Target, gas vesicle protein C from Nostoc: MTALMEKIRQEHKSIAEEVSQLFRETHEFLSATTANREEQAKKQAQYLHQFQQNLEQTTHEFLAETAKNRTEQAKAQKQYLHQFRQDLFVSIFGTHI

Starting binder: SDDIDEISDIQEEQMEMIGALIANIIALKEAADDDDDDDADDLIKKLEKTLKKLKKSFKKNLKAEKKLA

Backbone model:
């Protein structure tokens, strides 16, 4: 148990640091290129919509599968998942859905 | 138990990171120029790789939580 928890903590810390570094790199890139382009947004909107649907669907299936396996505790997780999805949509589109 | 609660907290953080990774991938794809986005493509690939790694970690942590319950 103690060895298992240490492994989980180390893996989580490693991934979280990787995510933090990628977010900093992303922010720097976006700041450097924010002079863009209404015209490009239109062309990419269809692609991003399809990409988002696929990513959202595969993520929903992944989370829903795990919620099924967690049986009775899934009721509380279901409410959290709904809120998480709303926040995600707002984050991606910049508008409430 | 304290270990179960800690794994649950880690999984909540993992869900938040998944959402943030998806948002950053979309933002990079939206910001990418047609002409010179090798750097954007590299970042997107890194983010997608980390997203895949994070989904695997979430699944493993769920199994660990079941073992402790």
């Amino acid at each position: 148990m103690t060895a298992l928890m240490e492994k989980i903590r180390q893996e989580h810390k490693s991934i979280a640091e990787e995510v933090s570094q990628l977010f900093r790199e992303t922010h720097e890139f976006l700041s450097a290129t924010t002079a863009n382009r209404e015209e490009q947004a239109k062309k990419q909107a269809q692609y991003l919509h399809q990409f988002q649907q696929n990513l959202e669907q595969t993520t929903h299936e992944f989370l829903a599968e795990t919620a099924k396996n967690r049986t009775e505790q899934a009721k509380a997780q279901k409410q959290y998942l709904h809120q998480f999805r709303q926040d995600l949509f707002v984050s991606i589109f910049g508008t409430h859905i | 138990s304290d270990d179960i609660d800690e794994i649950s907290d880690i999984q909540e953080e993992q869900m938040e990171m998944i959402g943030a990774l998806i948002a950053n991938i979309i933002a990079l794809k939206e910001a990418a120029d047609d002409d010179d986005d090798d750097d954007a493509d590299d970042l997107i690939k890194k983010l997608e790789k980390t997203l895949k790694k994070l989904k695997k970690s979430f699944k493993k942590n769920l199994k660990a939580e079941k073992k402790l319950a």

The site runs along the target's N-terminal helix, where hydrophobic residues such as Ile15, Leu22, Phe23 and Phe29 lie among charged ones such as Arg9, Glu11 and Glu18. The binder lays two helices against it and, in its starting pose, also reaches target Phe51 and Phe62 farther along the chain. All structures here are computed, and each outcome is a prediction from rating a modelled interface, with nothing measured.

The first trial is Q14N+L28Y+A40L+K66Q, and the modelled interface deteriorates. Binder Leu28 sits against target Thr26, Phe29 and Leu30, and binder Ala40 also meets Phe29. Enlarging both may crowd that patch, but the variant has no reliable pose in which to check.

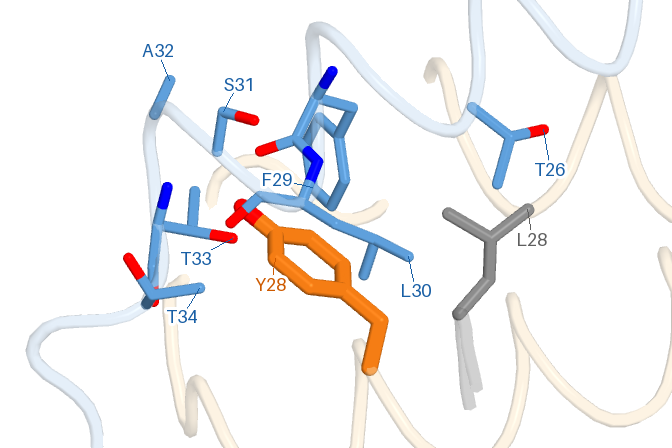
L28Y overlaid on the earlier pose near target Thr26, Phe29 and Leu30, with the old side chain gray, the new one orange and target residues blue. Only one of the repeated predictions is pictured each time, with dashes for its possible hydrogen bonds; a bond that most other predictions lack is treated as absent in the text.

L28Q+K46P+F58V+N61E is predicted to diminish binding, again without a dependable pose. Glutamine brings a polar group to the same largely hydrophobic patch, proline may distort the second helix beside target Leu22, and valine replaces the ring that lay on target Phe62, Leu63 and Thr66. Any could be responsible.

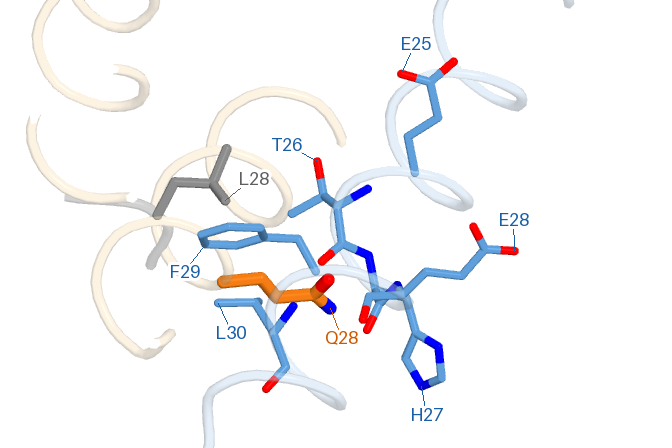
L28Q overlaid on the earlier pose near target Thr26, Phe29 and Leu30.

With E12W+A20Y+I25M+A40V, the design is expected to be a weaker binder. Its placement is uncertain, though binder Ala20 was already touching target Phe23, so a tyrosine there may lack room. Binder Ile25, which rested on target Phe51, changes too.

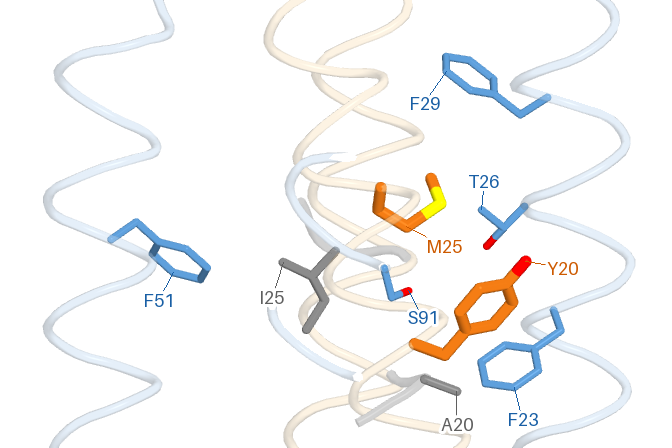
I25M and A20Y overlaid on the earlier pose near target Phe23 and Phe51.

L21V+N24D+A40V+L47A leaves predicted binding about the same. Binder Val21 touches target Val19 and Leu22 as well as Phe23, Asp24 adds a hydrogen bond to target Thr26, and Val40 and Ala47 keep their predecessors' partners. Elsewhere, binder Leu28 loses target Phe29 and Lys46 loses target Leu22, so gains and losses may cancel. The working design remains the original.

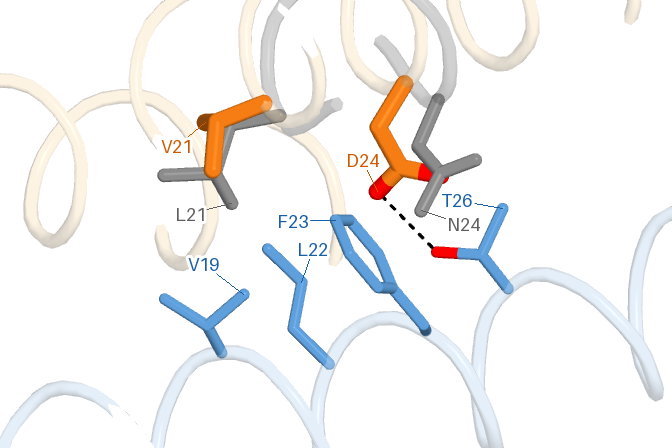
N24D and L21V beside target Val19, Leu22, Phe23 and Thr26.

E12D alone makes no appreciable difference to the modelled interface and is not kept. Neither acid holds a steady contact with the target, so shortening this side chain plausibly matters little.

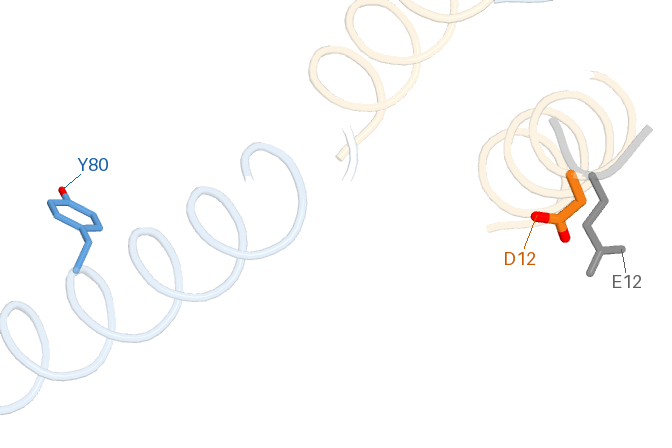
E12D with target Tyr80.

A31G is predicted to boost binding greatly. Binder Ala31, at the end of the first helix, only grazes target Leu30 and Thr33. With glycine the pose shifts, and the backbone at this position hydrogen-bonds to target Arg37. Losing the methyl group probably lets the main chain approach more closely or turn more freely. This becomes the working design.

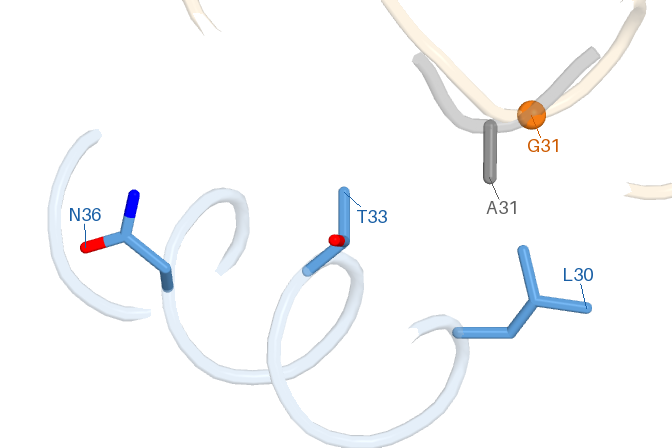
A31G near target Leu30, Thr33 and Asn36.

On that background, L28V is expected to give a weaker binder. The shorter, branched side chain keeps target Leu30 but trades Thr26 and Phe29 for Thr33. The pose moves, and distant binder Glu6 loses its packing on target Met5 and its salt bridge to Arg9. Binder Asp3 picks up Arg9 and Arg70, apparently without making up the loss.

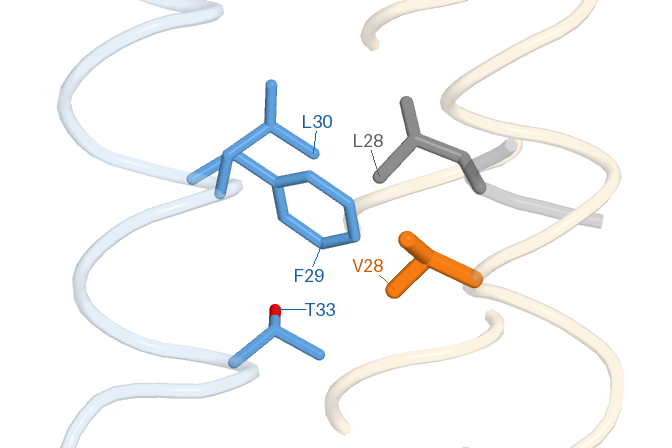
L28V near target Phe29, Leu30 and Thr33, with the old binder overlaid on the new pose.

Under E6Y+N24Y+L28Y+L54V, the modelled interface deteriorates sharply and no trustworthy pose emerges. Tyrosine cannot reproduce the salt bridge from binder Glu6 to target Arg9, and the rings at 24 and 28 may collide around target Thr26. Valine also offers less reach toward target Ile15.

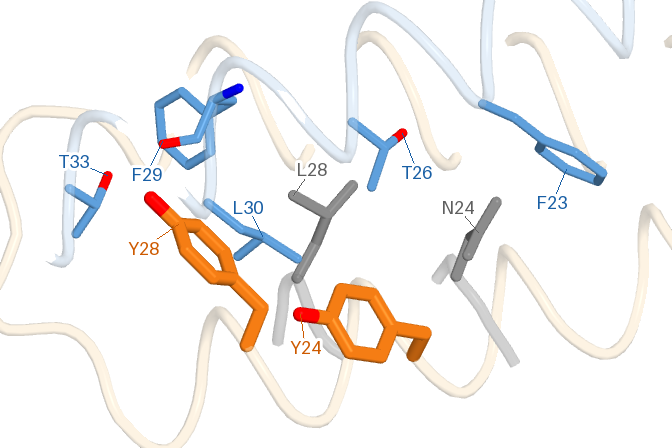
L28Y and N24Y overlaid on the earlier pose near target Phe23, Thr26 and Phe29.

I7W+I10G+D33Q+L43M is predicted to diminish binding severely, with the docking left unresolved. Binder Ile7 covered target Met5 and Ile8, Ile10 lay on target His12, and Leu43 on target Glu25 and Thr26. The set reshapes all this packing and removes the charge that paired binder Asp33 with target Arg37, so the cause cannot be singled out.

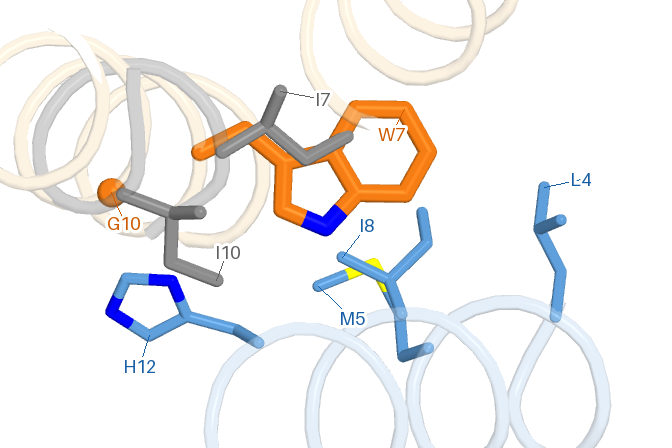
I7W and I10G overlaid on the earlier pose near target Met5, Ile8 and His12.

Next comes D3E+D36N+D39Y+L47F, and the modelled interface deteriorates. Locally it looks promising: binder Glu3 adds target Met1, Asn36 and Tyr39 lie on target Phe29, and Phe47 reaches target Phe23 as well as Leu22. But the pose shifts, binder Leu28 leaves target Leu30, and the Asp33 salt bridge to target Arg37 breaks. The extra bulk may displace better contacts than it makes.

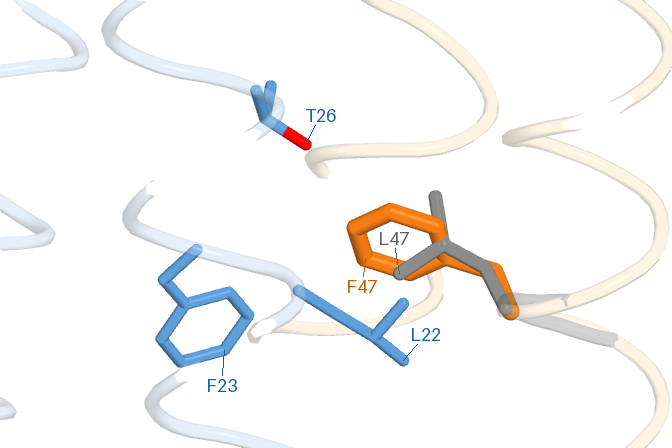
L47F near target Leu22, Phe23 and Thr26, with the old binder overlaid on the new pose.

E13V+L28M+K53R+L54R is expected to make a much weaker binder, and its pose cannot be trusted. Valine cannot make the side-chain hydrogen bond from binder Glu13 to target His12, and Arg54 puts a charge where leucine covered target Ile15. These seem likelier liabilities than methionine at 28 or arginine at 53, which could still pair with target Glu18.

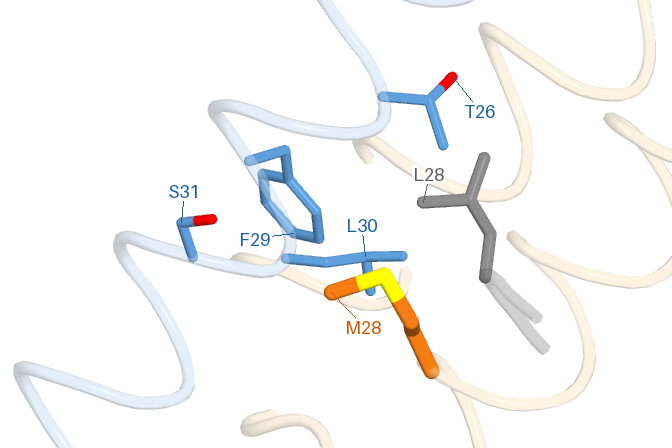
L28M overlaid on the earlier pose near target Thr26, Phe29 and Leu30.

With D9N+A20G+N24S+A64V, the modelled interface improves. Binder Val64 packs against target Leu4 and Ile8, which alanine hardly reached, a sensible fit for a hydrophobic patch. Gly20 and Ser24 ease away from target Phe23, Ser24 also from Thr26, and Asn9 stays clear of the target. The valine is an appealing explanation, though untested alone, and the gain comes despite losing the salt bridge from binder Asp33 to target Arg37. All four mutations enter the working design.

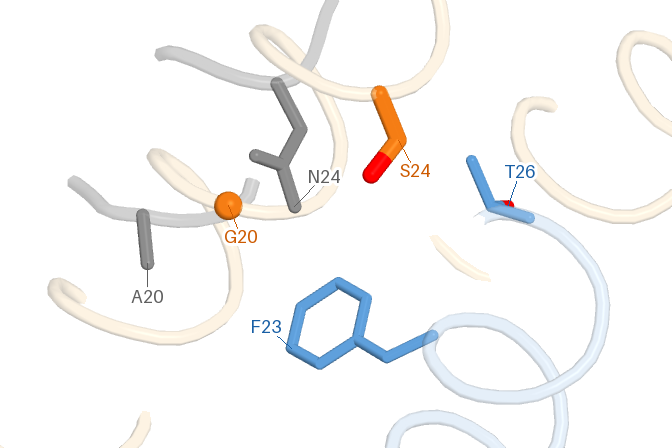
N24S and A20G beside target Phe23 and Thr26.

L28F+E30D+A40G+V64H is predicted to diminish binding substantially. In a shifted pose, binder Phe28 retains only target Phe29, Gly40 scarcely reaches that ring, and Lys46 loses its salt bridge to target Glu25. His64 still meets target Leu4 and Ile8 but is more polar than valine, while position 30 remains peripheral. A poorer fit around Phe29 may contribute.

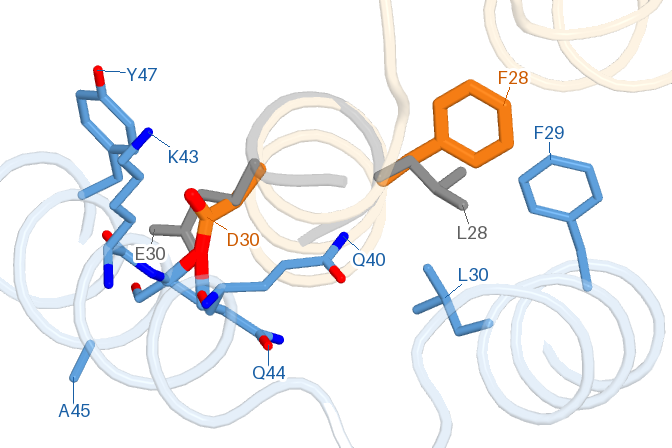
L28F and E30D near target Phe29, Leu30 and Gln44, with the old binder overlaid on the new pose.

L28V is tried alone on the current working design, and the modelled interface deteriorates. Valine again sits on target Leu30 and Thr33 instead of reaching Phe29. As the pose shifts, binder Asp3 and Glu6 lose their packing on target Met5, and new contacts along the first helix do not appear to compensate.

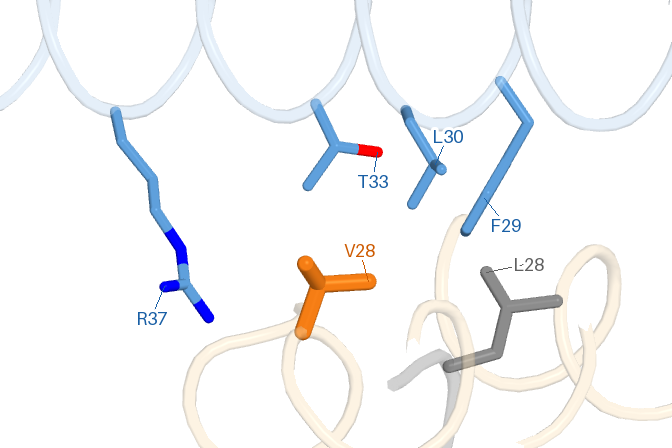
L28V near target Phe29, Leu30 and Thr33, with the old binder overlaid on the new pose.

I4A+L28V+D38P+D41L is expected to yield a stronger binder. This time Val28 rests on target Phe29, binder Leu43 joins it, and Asp33 regains target Arg37. Positions 4, 38 and 41 have no steady target contact before or after, so any help is presumably indirect. Proline may suit the start of the second helix, and removing two acids may ease repulsion in an aspartate-rich stretch. The effect of valine at 28 thus seems to depend on its company, and the whole set is carried forward.

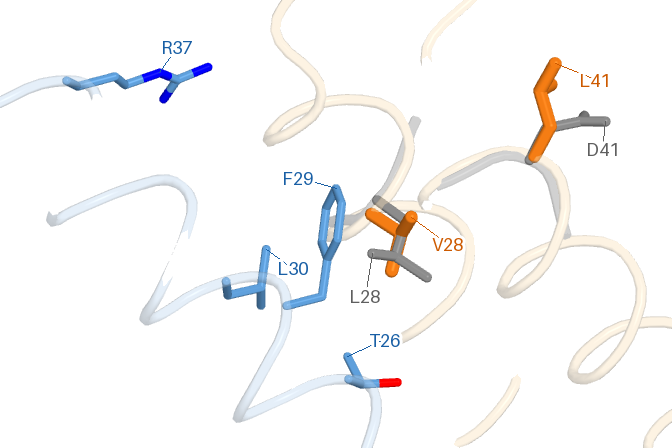
L28V and D41L near target Thr26, Phe29, Leu30 and Arg37.

I7P+D37N+K46L+L54A is predicted to diminish binding. Binder Leu46 still lies on target Leu22 but cannot form lysine's salt bridge to Glu25. Pro7 and Ala54 only skim target Met5 and Ile15, respectively, and Asn37 remains marginal. Binder Asp3 and Glu6 also lose Met5, perhaps because proline disturbs the first helix.

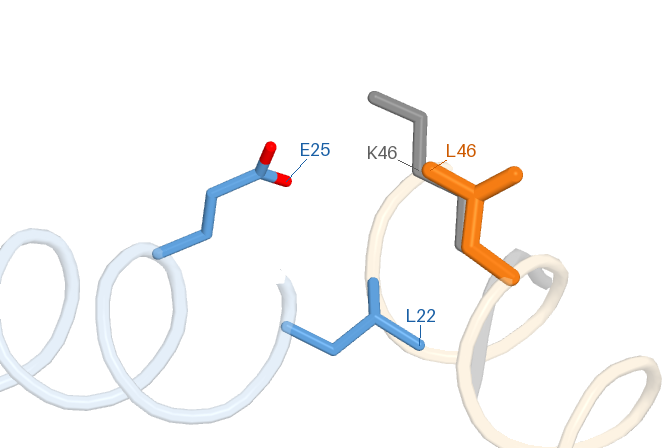
K46L beside target Leu22 and Glu25.

For L21F+L47H+K53M+K60M, the modelled interface deteriorates markedly. Binder Phe21 adds target Leu22 to its contacts, and His47 stays on that leucine, though with a more polar ring. The methionines give up the salt bridges from binder Lys53 to target Glu18 and from Lys60 to target Glu11. Leaving those acids without their lysine partners is a plausible cause, although the mutations are not separated.

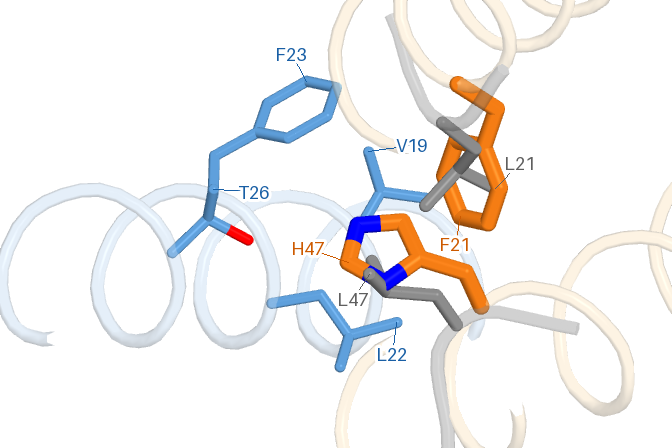
L21F and L47H beside target Val19, Leu22, Phe23 and Thr26.

The best design overall combines A31G, D9N+A20G+N24S+A64V and I4A+L28V+D38P+D41L. It has a confidently modelled interface and is predicted to bind far better than the start.

Final binder: SDDADEISNIQEEQMEMIGGLIASIIAVKEGADDDDDPDALDLIKKLEKTLKKLKKSFKKNLKVEKKLA

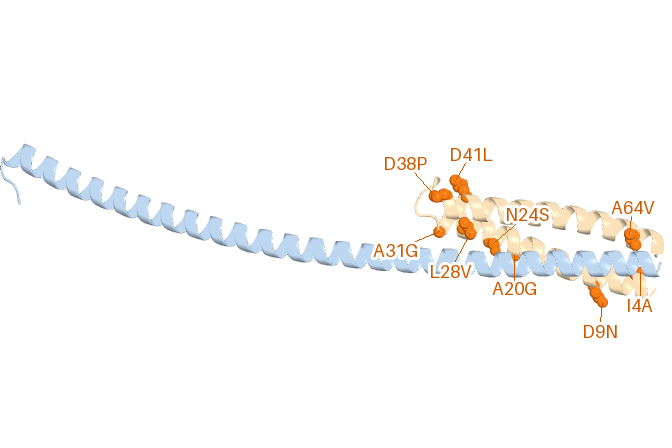
The whole final complex, with the target pale blue, the binder pale orange and side chains that differ from the start as orange spheres.

The predictions favor a binder that follows the target's N-terminal helix from Met1 to Arg37. The clearest single gain is glycine at binder position 31, whose backbone meets target Arg37. Moderately sized hydrophobic side chains carry the packing: binder Ile7 on target Met5, Val64 on Leu4 and Ile8, Leu54 on Ile15, Met17 and Leu21 around Val19, Leu47 on Leu22, and Val28, Ala40 and Leu43 around Phe29. Alongside these, the favored design keeps binder lysines 46, 53 and 60 opposite target Glu25, Glu18 and Glu11, and binder acids 6, 13 and 33 opposite target Arg9, His12 and Arg37.

Mostly on the evidence of combined mutations, the predictions disfavor aromatic bulk at binder positions 20, 24 and 28, prolines within the contacting stretches of helix, and neutral replacements for the paired lysines. They favor valine at 28 only together with its accompanying mutations, where it stays on target Phe29.